Mutating a minibinder against an Acidobacteriaceae monooxygenase family protein

The target was an antibiotic biosynthesis monooxygenase family protein from Acidobacteriaceae.

Target sequence: MRKTESSESNALVNALQYRLSSRREMMVGTLAAMVGLRYAKGETPVSNRLTLVVRFRIPESQKSEFLGKLREVFTHIVKESTFIEASLVQDMRDPESILNYEVWDESPESFMKAQMTKPYRAAFEKMIVDLKIERTPAWYSTIDDWKRA

Starting binder sequence: SDDEDDDEEEEEMLADLRQALRIFHTAIGEDPDAPISGMDEGEVYAFYFLLSFLFPSNEEADAHYDLFLRLRAQ

In silico complex, binder last:
Amino acid sequence: MRKTESSESNALVNALQYRLSSRREMMVGTLAAMVGLRYAKGETPVSNRLTLVVRFRIPESQKSEFLGKLREVFTHIVKESTFIEASLVQDMRDPESILNYEVWDESPESFMKAQMTKPYRAAFEKMIVDLKIERTPAWYSTIDDWKRA
Amino acid sequence: SDDEDDDEEEEEMLADLRQALRIFHTAIGEDPDAPISGMDEGEVYAFYFLLSFLFPSNEEADAHYDLFLRLRAQ
Repeated sequence: MRKTESSESNALVNALQYRLSSRREMMVGTLAAMVGLRYAKGETPVSNRLTLVVRFRIPESQKSEFLGKLREVFTHIVKESTFIEASLVQDMRDPESILNYEVWDESPESFMKAQMTKPYRAAFEKMIVDLKIERTPAWYSTIDDWKRA
Repeated sequence: SDDEDDDEEEEEMLADLRQALRIFHTAIGEDPDAPISGMDEGEVYAFYFLLSFLFPSNEEADAHYDLFLRLRAQ
């Protein structure tokens, strides 16, 4: 019952550590999600599908260069054995809002190691850095999947 | 603001950056404490992509990427 004392006995130190732990806990939670997906399913998960959604905010003046470089990346991506499908779409009410939807047959960990490091992505990534393009990526696992019959 | 506040903020950013690097190296199957001097161009950009997941805004992700580049240049 009294194996672990309350941390209130060191309130000031705990308050500082709590703030740092909250940020590190968020980062650890991200790592656990990436590792946990692979680890929880063990060696051969039935659904190893990864849905990557990346939202971009692209001013009209940058759109031609952005699309050109992204399309060049897709000329290579479609050849990857783990690539399943992608759609590049624009918000009908906000033409600066572009969404890239990709589905891959690999874990987030494998995608980061094998795909995000590919040299053919370098020009696109340099453009993102140089132009400070806003992007908001998110990972999803598949719950259900429907295709036209 | 004064040097004291800047130093403390930078130390917090460094701690967060070190944790982001541990997450990255673990994710790609490397030693969590692998030196940043060994990262090639592809790995640097993959790490930058990961920062967009780890931080709540592009401003924060970019700030940590800038700090990473400064450390890498040393």

All structures and outcomes here were model predictions, so experiments might show different effects on binding.

The first step was F53Q, in the binder's second helix, where the phenylalanine lay against P137, A138 and W139 of the target. By the model, the mutant was less likely to bind, and the starting design remained the parent. The glutamine still reached P137 and W139 and made a backbone hydrogen bond with target R19, but the whole pose shifted. In the first helix, binder D16 lost its salt bridge to target R23, and both D16 and I23 came away from target M27. Those distant losses may have outweighed the new bond.

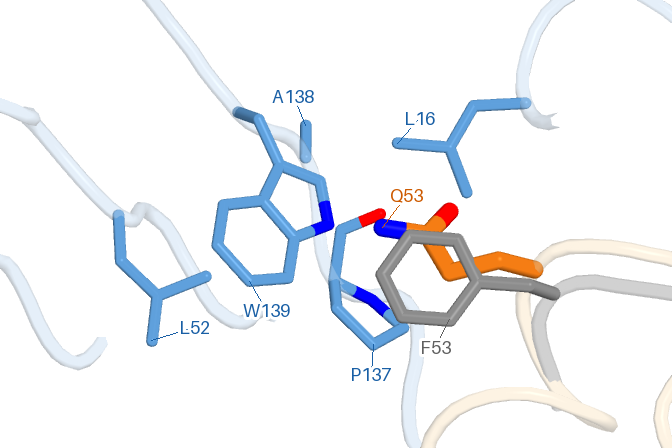
F53Q near target P137, A138 and W139, with the old side chain in gray, the new one in orange and target residues in blue. Here and below, any dashes link polar atoms that lie close in one sampled model; the text goes by what most predictions agree on, which may be fewer bonds.

Next came G42N, also in the second helix, at a glycine that only grazed target M116 and T117. The model rated this design more likely to bind, and it became the parent. The asparagine rested against T117 and P119 in the target's loop and the adjoining helix. Glycine has no side chain to offer, so the gain plausibly came from filling unused space with a modest residue polar enough for a partly exposed edge.

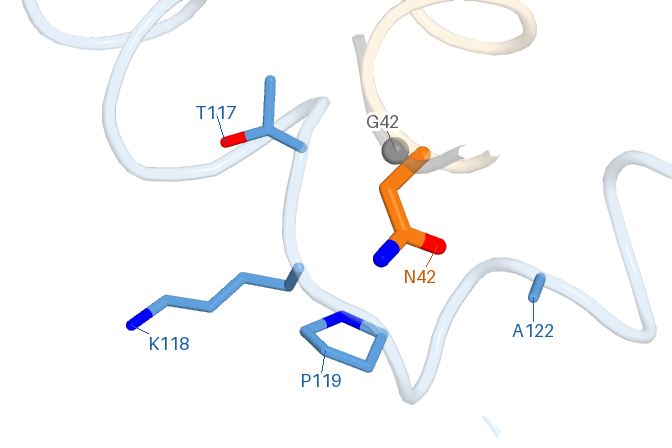
G42N beside target T117, K118, P119 and A122.

L54N+F55K replaced two hydrophobic binder residues where the second helix runs into a loop. L54 had contacted target T30, and F55 target M27. Predicted binding became less likely, so the pair was dropped. Both new side chains kept the same partners, and binder D16 picked up target R24, so the contacts alone did not explain the decline. An amide and a charged amine may have suited that methionine and threonine surface poorly, though neither mutation was tested alone.

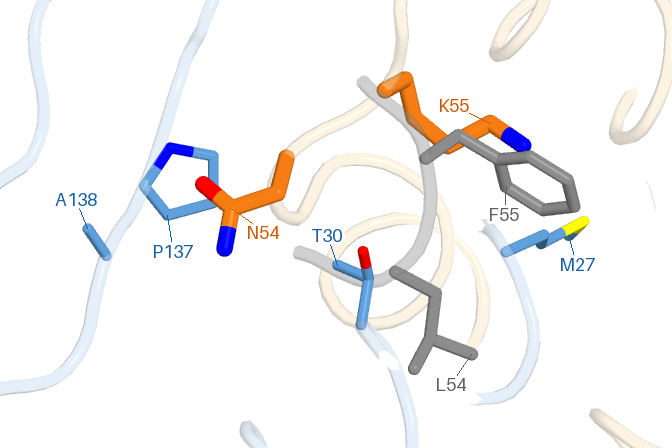
L54N+F55K near target M27 and T30, with the old binder laid onto the new pose.

F53Y added a hydroxyl to the binder ring that, in this parent, touched target T30, P137, A138 and W139. The design was about as likely to bind as before, by the model, and F53 stayed. Tyrosine held the contacts along the target strand and gave up T30. One aromatic ring apparently served much like the other.

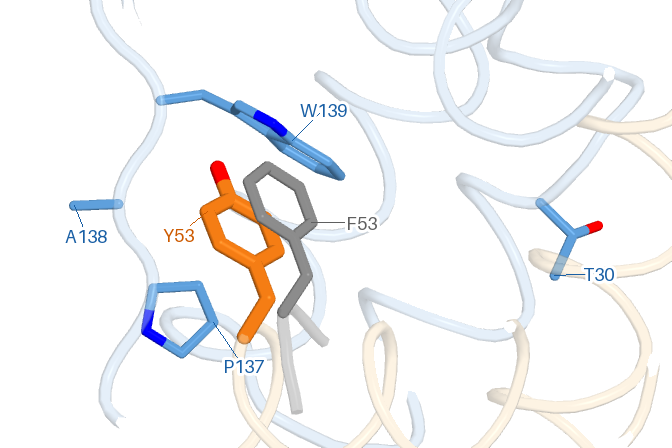
F53Y with target T30, P137, A138 and W139.

The following step, Y48N+S52Q, changed neighboring turns of the second helix. Binder Y48 had leaned on target V129, and S52 on target P137. Together the mutations raised the modelled likelihood of binding, and both were carried forward. N48 only skimmed target I128, V129 and R135, whereas Q52 kept P137, lay along R135 and hydrogen bonded to it. A longer side chain reaching the arginine could have helped, but so could removing the bulky tyrosine, and the credit could not be divided.

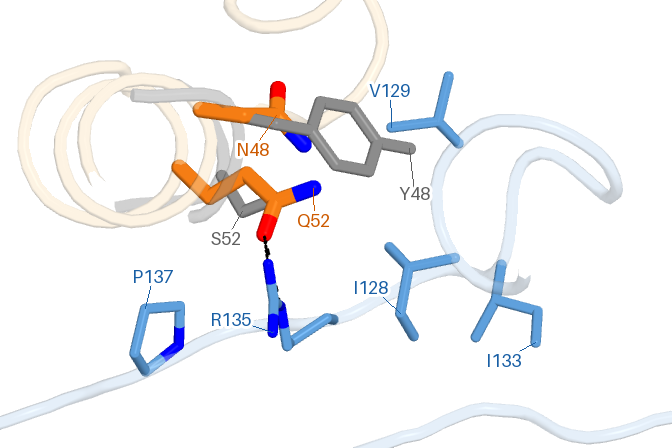
Y48N+S52Q facing target I128, V129, R135 and P137.

F53S then went into this new parent, whose phenylalanine still covered target P137, A138 and W139. The serine version came out more likely to bind in the model and took over as parent. S53 touched just W139 and formed a hydrogen bond with it. Nearby, target M112 lost contact with binder F49 and gained it with L50. Since glutamine had fared worse and tyrosine no better than phenylalanine, albeit in earlier parents, polarity alone seemed insufficient. More probably, a short side chain held its hydroxyl at a suitable distance from the tryptophan and let the helix settle.

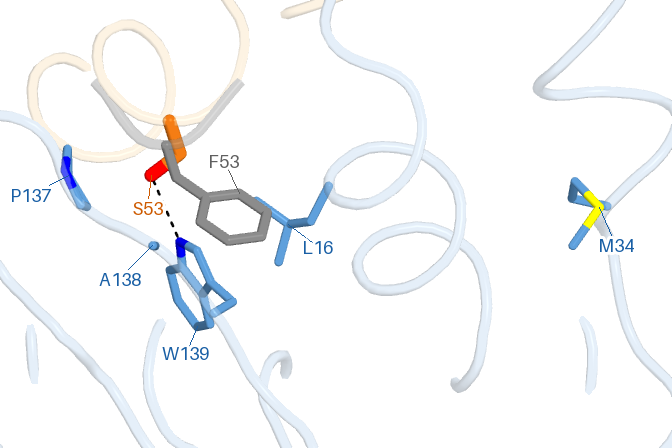
F53S next to target P137, A138 and W139.

In the first helix, T26K replaced a binder threonine that by now had no consistent partner on the target. The predicted chance of binding was essentially unchanged, and the mutation was not kept. Lysine found no lasting contact either, so its extra length and charge presumably went into solvent.

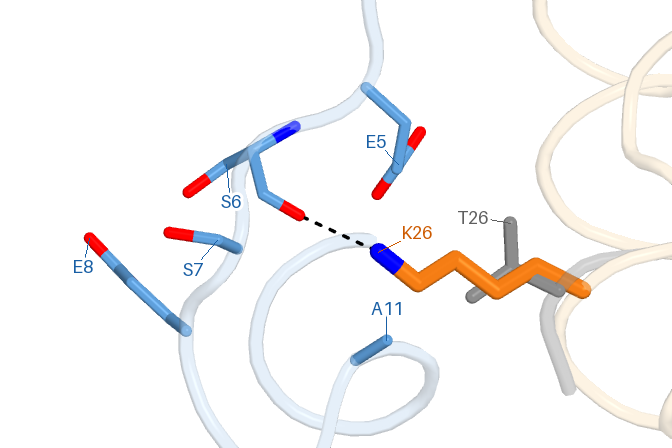
T26K with target E5, S6, S7 and E8.

Q52K put a positive charge in place of the binder glutamine that touched target P137 and hydrogen bonded to target R135. The model found it neither more nor less likely to bind, and the parent stood. The lysine kept P137 and bonded to the backbone of target I133, at the price of sitting near the like charge of R135. Binder N48 took over the hydrogen bond to R135, binder D66 formed a salt bridge with target K132, and L50 left target M112. These gains and costs may have cancelled.

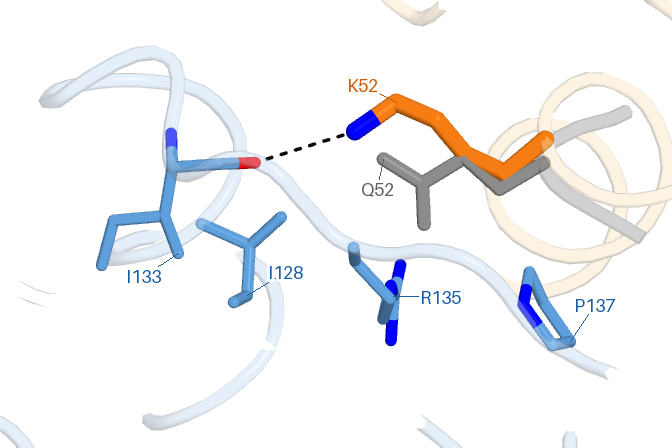
Q52K among target I128, I133, R135 and P137.

With A27S, a hydroxyl was added to a first-helix alanine that just brushed target E109. Binding looked about equally likely in the prediction, so the alanine was retained. The serine made only glancing contact with target E109, M112 and K113, while binder L50 again lost M112. The hydroxyl had no steady hydrogen bond to show for itself, which probably left little to gain.

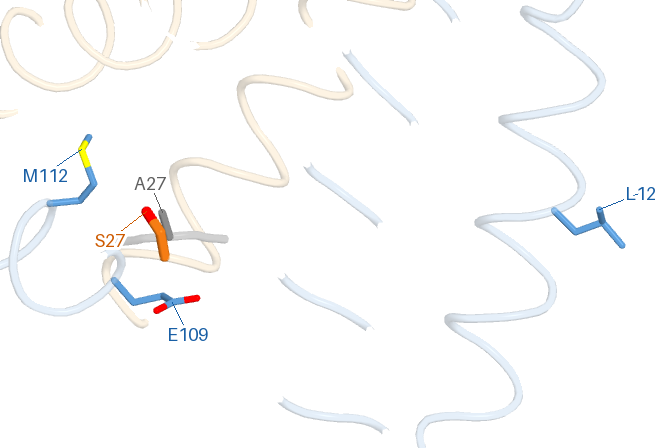
A27S near target L12, E109 and M112.

P56A removed a proline from the binder loop after the second helix, where it had no stable contact with the target. This left the model's verdict much the same, and it was not adopted. Alanine was equally detached, and the proline's backbone restraint did not appear essential to the interface.

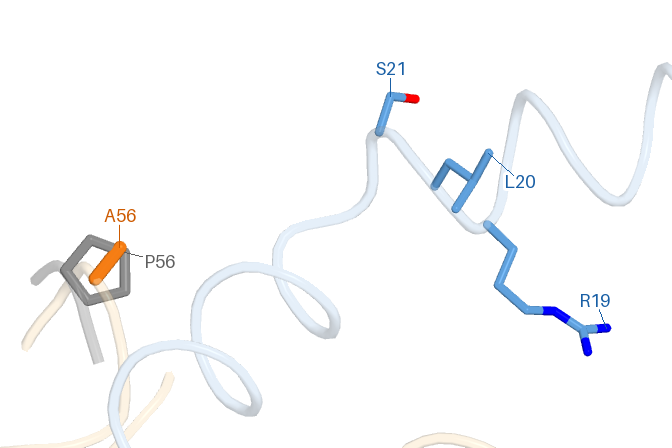
P56A with target R19, L20 and S21.

E12D shortened an acidic residue in the binder's first helix that had been in marginal contact with target R24. By the model, binding was no more likely than for the parent, nor less, and E12 remained. The aspartate did form a salt bridge with R24. Exposed ion pairs compete with water and often contribute little, which may have been the case here.

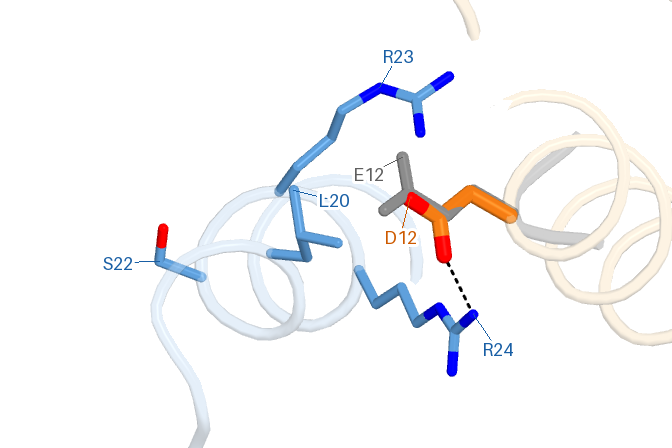
E12D beside target S22, R23 and R24.

D16N+Y65E acted on separate parts of the binder. D16 in the first helix lay against target R24, and Y65 in the third against target V129. The model judged the double mutant less likely to bind, and it was discarded. N16 barely reached target R24 and M27, and E65 had no steady partner. A new hydrogen bond from binder N58 to target T136 and a salt bridge from binder D66 to target K132 did not make up the difference. The cause could have been losing an acid beside an arginine, losing aromatic cover over a valine, or both.

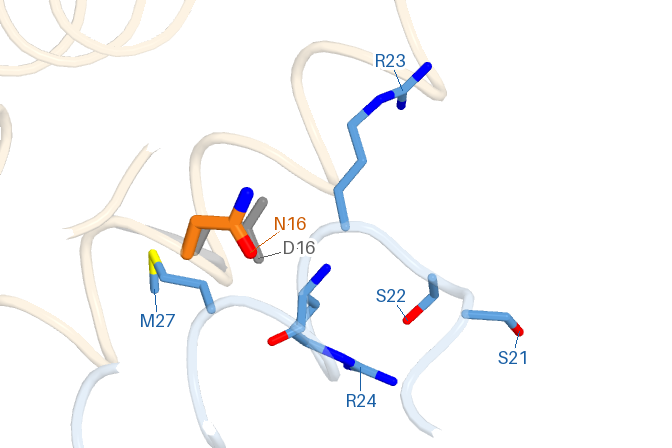
D16N near target R23, R24 and M27.

S53T+F55I introduced two beta-branched residues. Binder S53 had been hydrogen bonded to target W139, while F55 no longer held any regular target contact. The computed likelihood of binding stayed about level, so the parent was unchanged. Threonine preserved the bond to W139 and added target L16, I55 met target L20, and binder P56 reached target R19. The result fitted the idea that a short hydroxyl side chain suited position 53, though the added contacts brought no evident benefit.

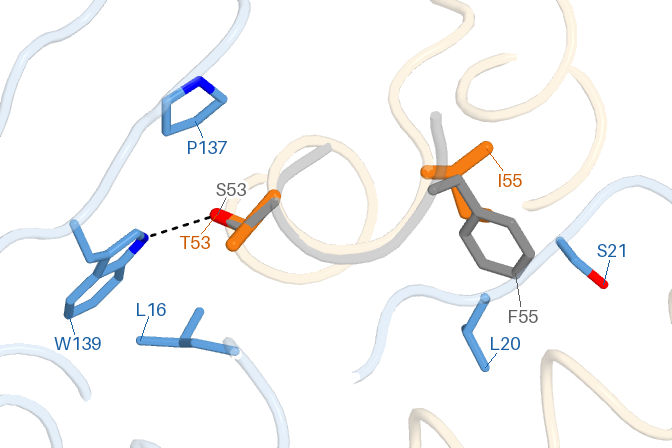
S53T+F55I with target L16, L20, P137 and W139.

Another step, Q52E+P56Y, changed the binder glutamine bonded to target R135 and touching P137, along with the unengaged loop proline. It yielded a design the model considered as likely to bind as the parent, and was set aside. E52 kept both partners and made a salt bridge with R135, while Y56 rested on target R19. With glutamine, lysine and glutamate giving similar results, position 52 seemed fairly indifferent to charge. What they shared was a long side chain that touched P137 and found a polar partner.

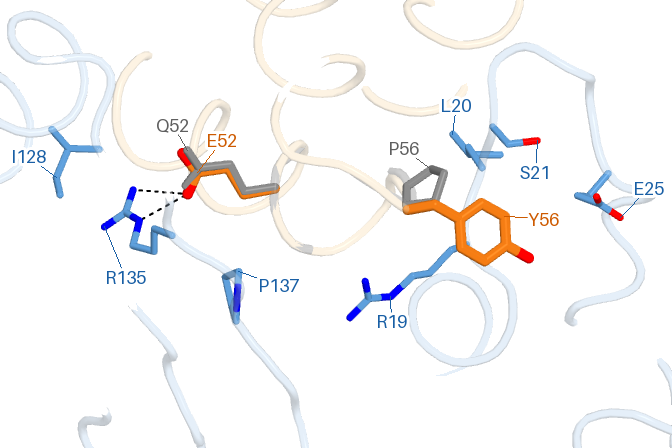
Q52E+P56Y with target R19, R135 and P137.

In the third helix, N58A trimmed a binder asparagine that contacted target E134 and hydrogen bonded to the backbone of target R135. The model saw no real change in the chance of binding, and N58 was kept. Alanine still touched E134 but could not make the side-chain hydrogen bond, suggesting that this bond was dispensable.

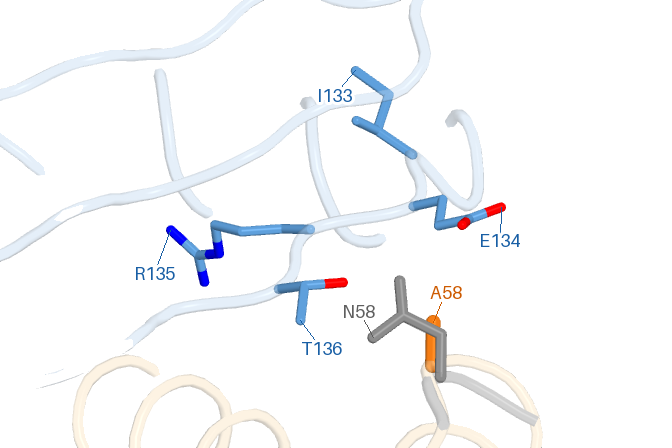
N58A against target E134, R135 and T136.

E43R reversed the charge of a second-helix binder residue that only skirted target T117. The mutant was predicted to be about as likely to bind, and it went no further. Arginine made the same faint contact, so the position probably lay too far out for charge to matter.

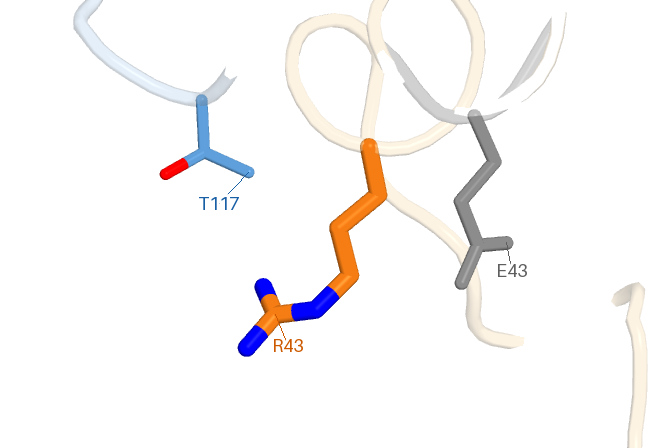
E43R near target T117.

A15W placed a large ring in the binder's first helix, at an alanine with no persistent target contact. Once modelled, its prospects of binding matched the parent's, and the alanine stayed. The tryptophan lay against target L16 and R24. Binder S53 gained target P137 and F55 gained target R23, while L50 lost target M112. The added contacts did not explain the flat result, unless this part of the target offered only loose support.

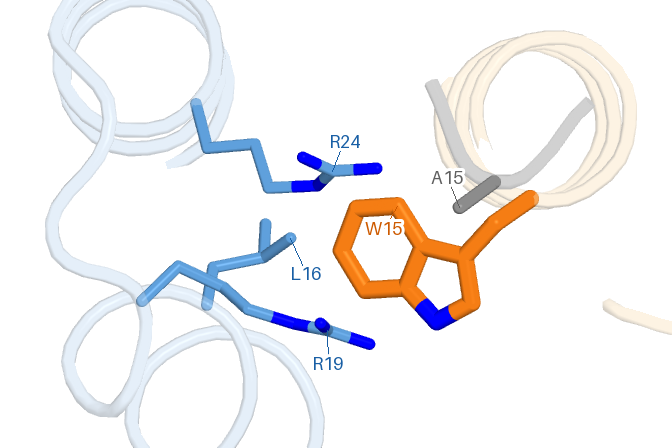
A15W with target L16, R19 and R24.

E60T removed a charge from the binder's third helix. The glutamate had paired with target R23 in the starting design but had no steady partner in this parent. Binding remained about as likely, by the model, and the mutation was left out. Threonine did not engage the target either, consistent with the old salt bridge having already lapsed.

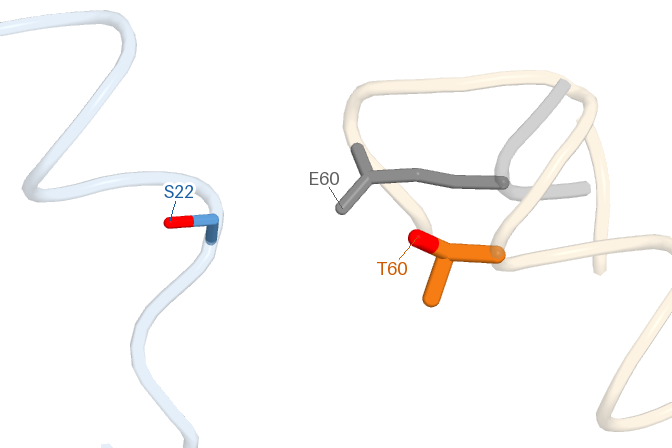
E60T with target S22.

E60D kept the charge of that same unpaired binder glutamate on a shorter side chain. The predicted likelihood of binding hardly moved, and the parent was retained. Aspartate also stayed clear of the target, so neither length nor charge seemed to count there.

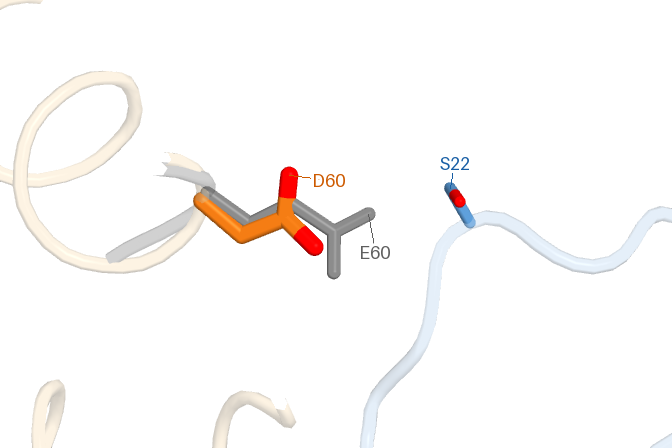
E60D with target S22.

The best design overall was the one reached with F53S, carrying G42N+Y48N+S52Q+F53S. By the model it was far more likely to bind than the starting design, and its interface was predicted with confidence.

Final binder sequence: SDDEDDDEEEEEMLADLRQALRIFHTAIGEDPDAPISGMDENEVYAFNFLLQSLFPSNEEADAHYDLFLRLRAQ

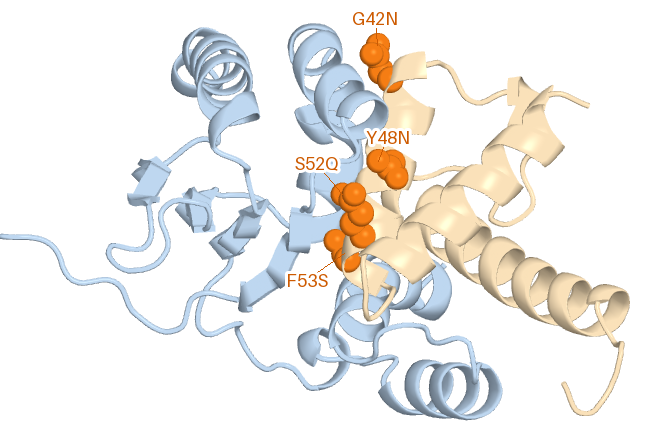
The final complex, with the target in pale blue, the binder in pale orange and side chains that differ from the start as orange spheres.

The predictions favored an interface built around the binder's second helix. F49 sat among target L52, M116, R135, P137 and W139, Y45 lay across target A122, E125, K126 and V129, and A46 and L50 met target M116 and M112. From the first helix, I23 contacted target L31, while F24 and I28 covered target M112. These largely hydrophobic positions were never mutated, so their importance was inferred from the structures alone.

Around that core, the model preferred asparagine over glycine at binder position 42, against target T117 and P119, and a short hydroxyl side chain at 53, bonded to target W139. It also favored asparagine at 48 combined with a long polar residue at 52, near target R135 and P137. The changes it disfavored were glutamine at 53, polar replacement of L54 and F55 together, and the joint loss of D16 and Y65, which contacted target R24 and V129. Extra salt bridges, bulk or charge changes at the periphery brought no predicted advantage.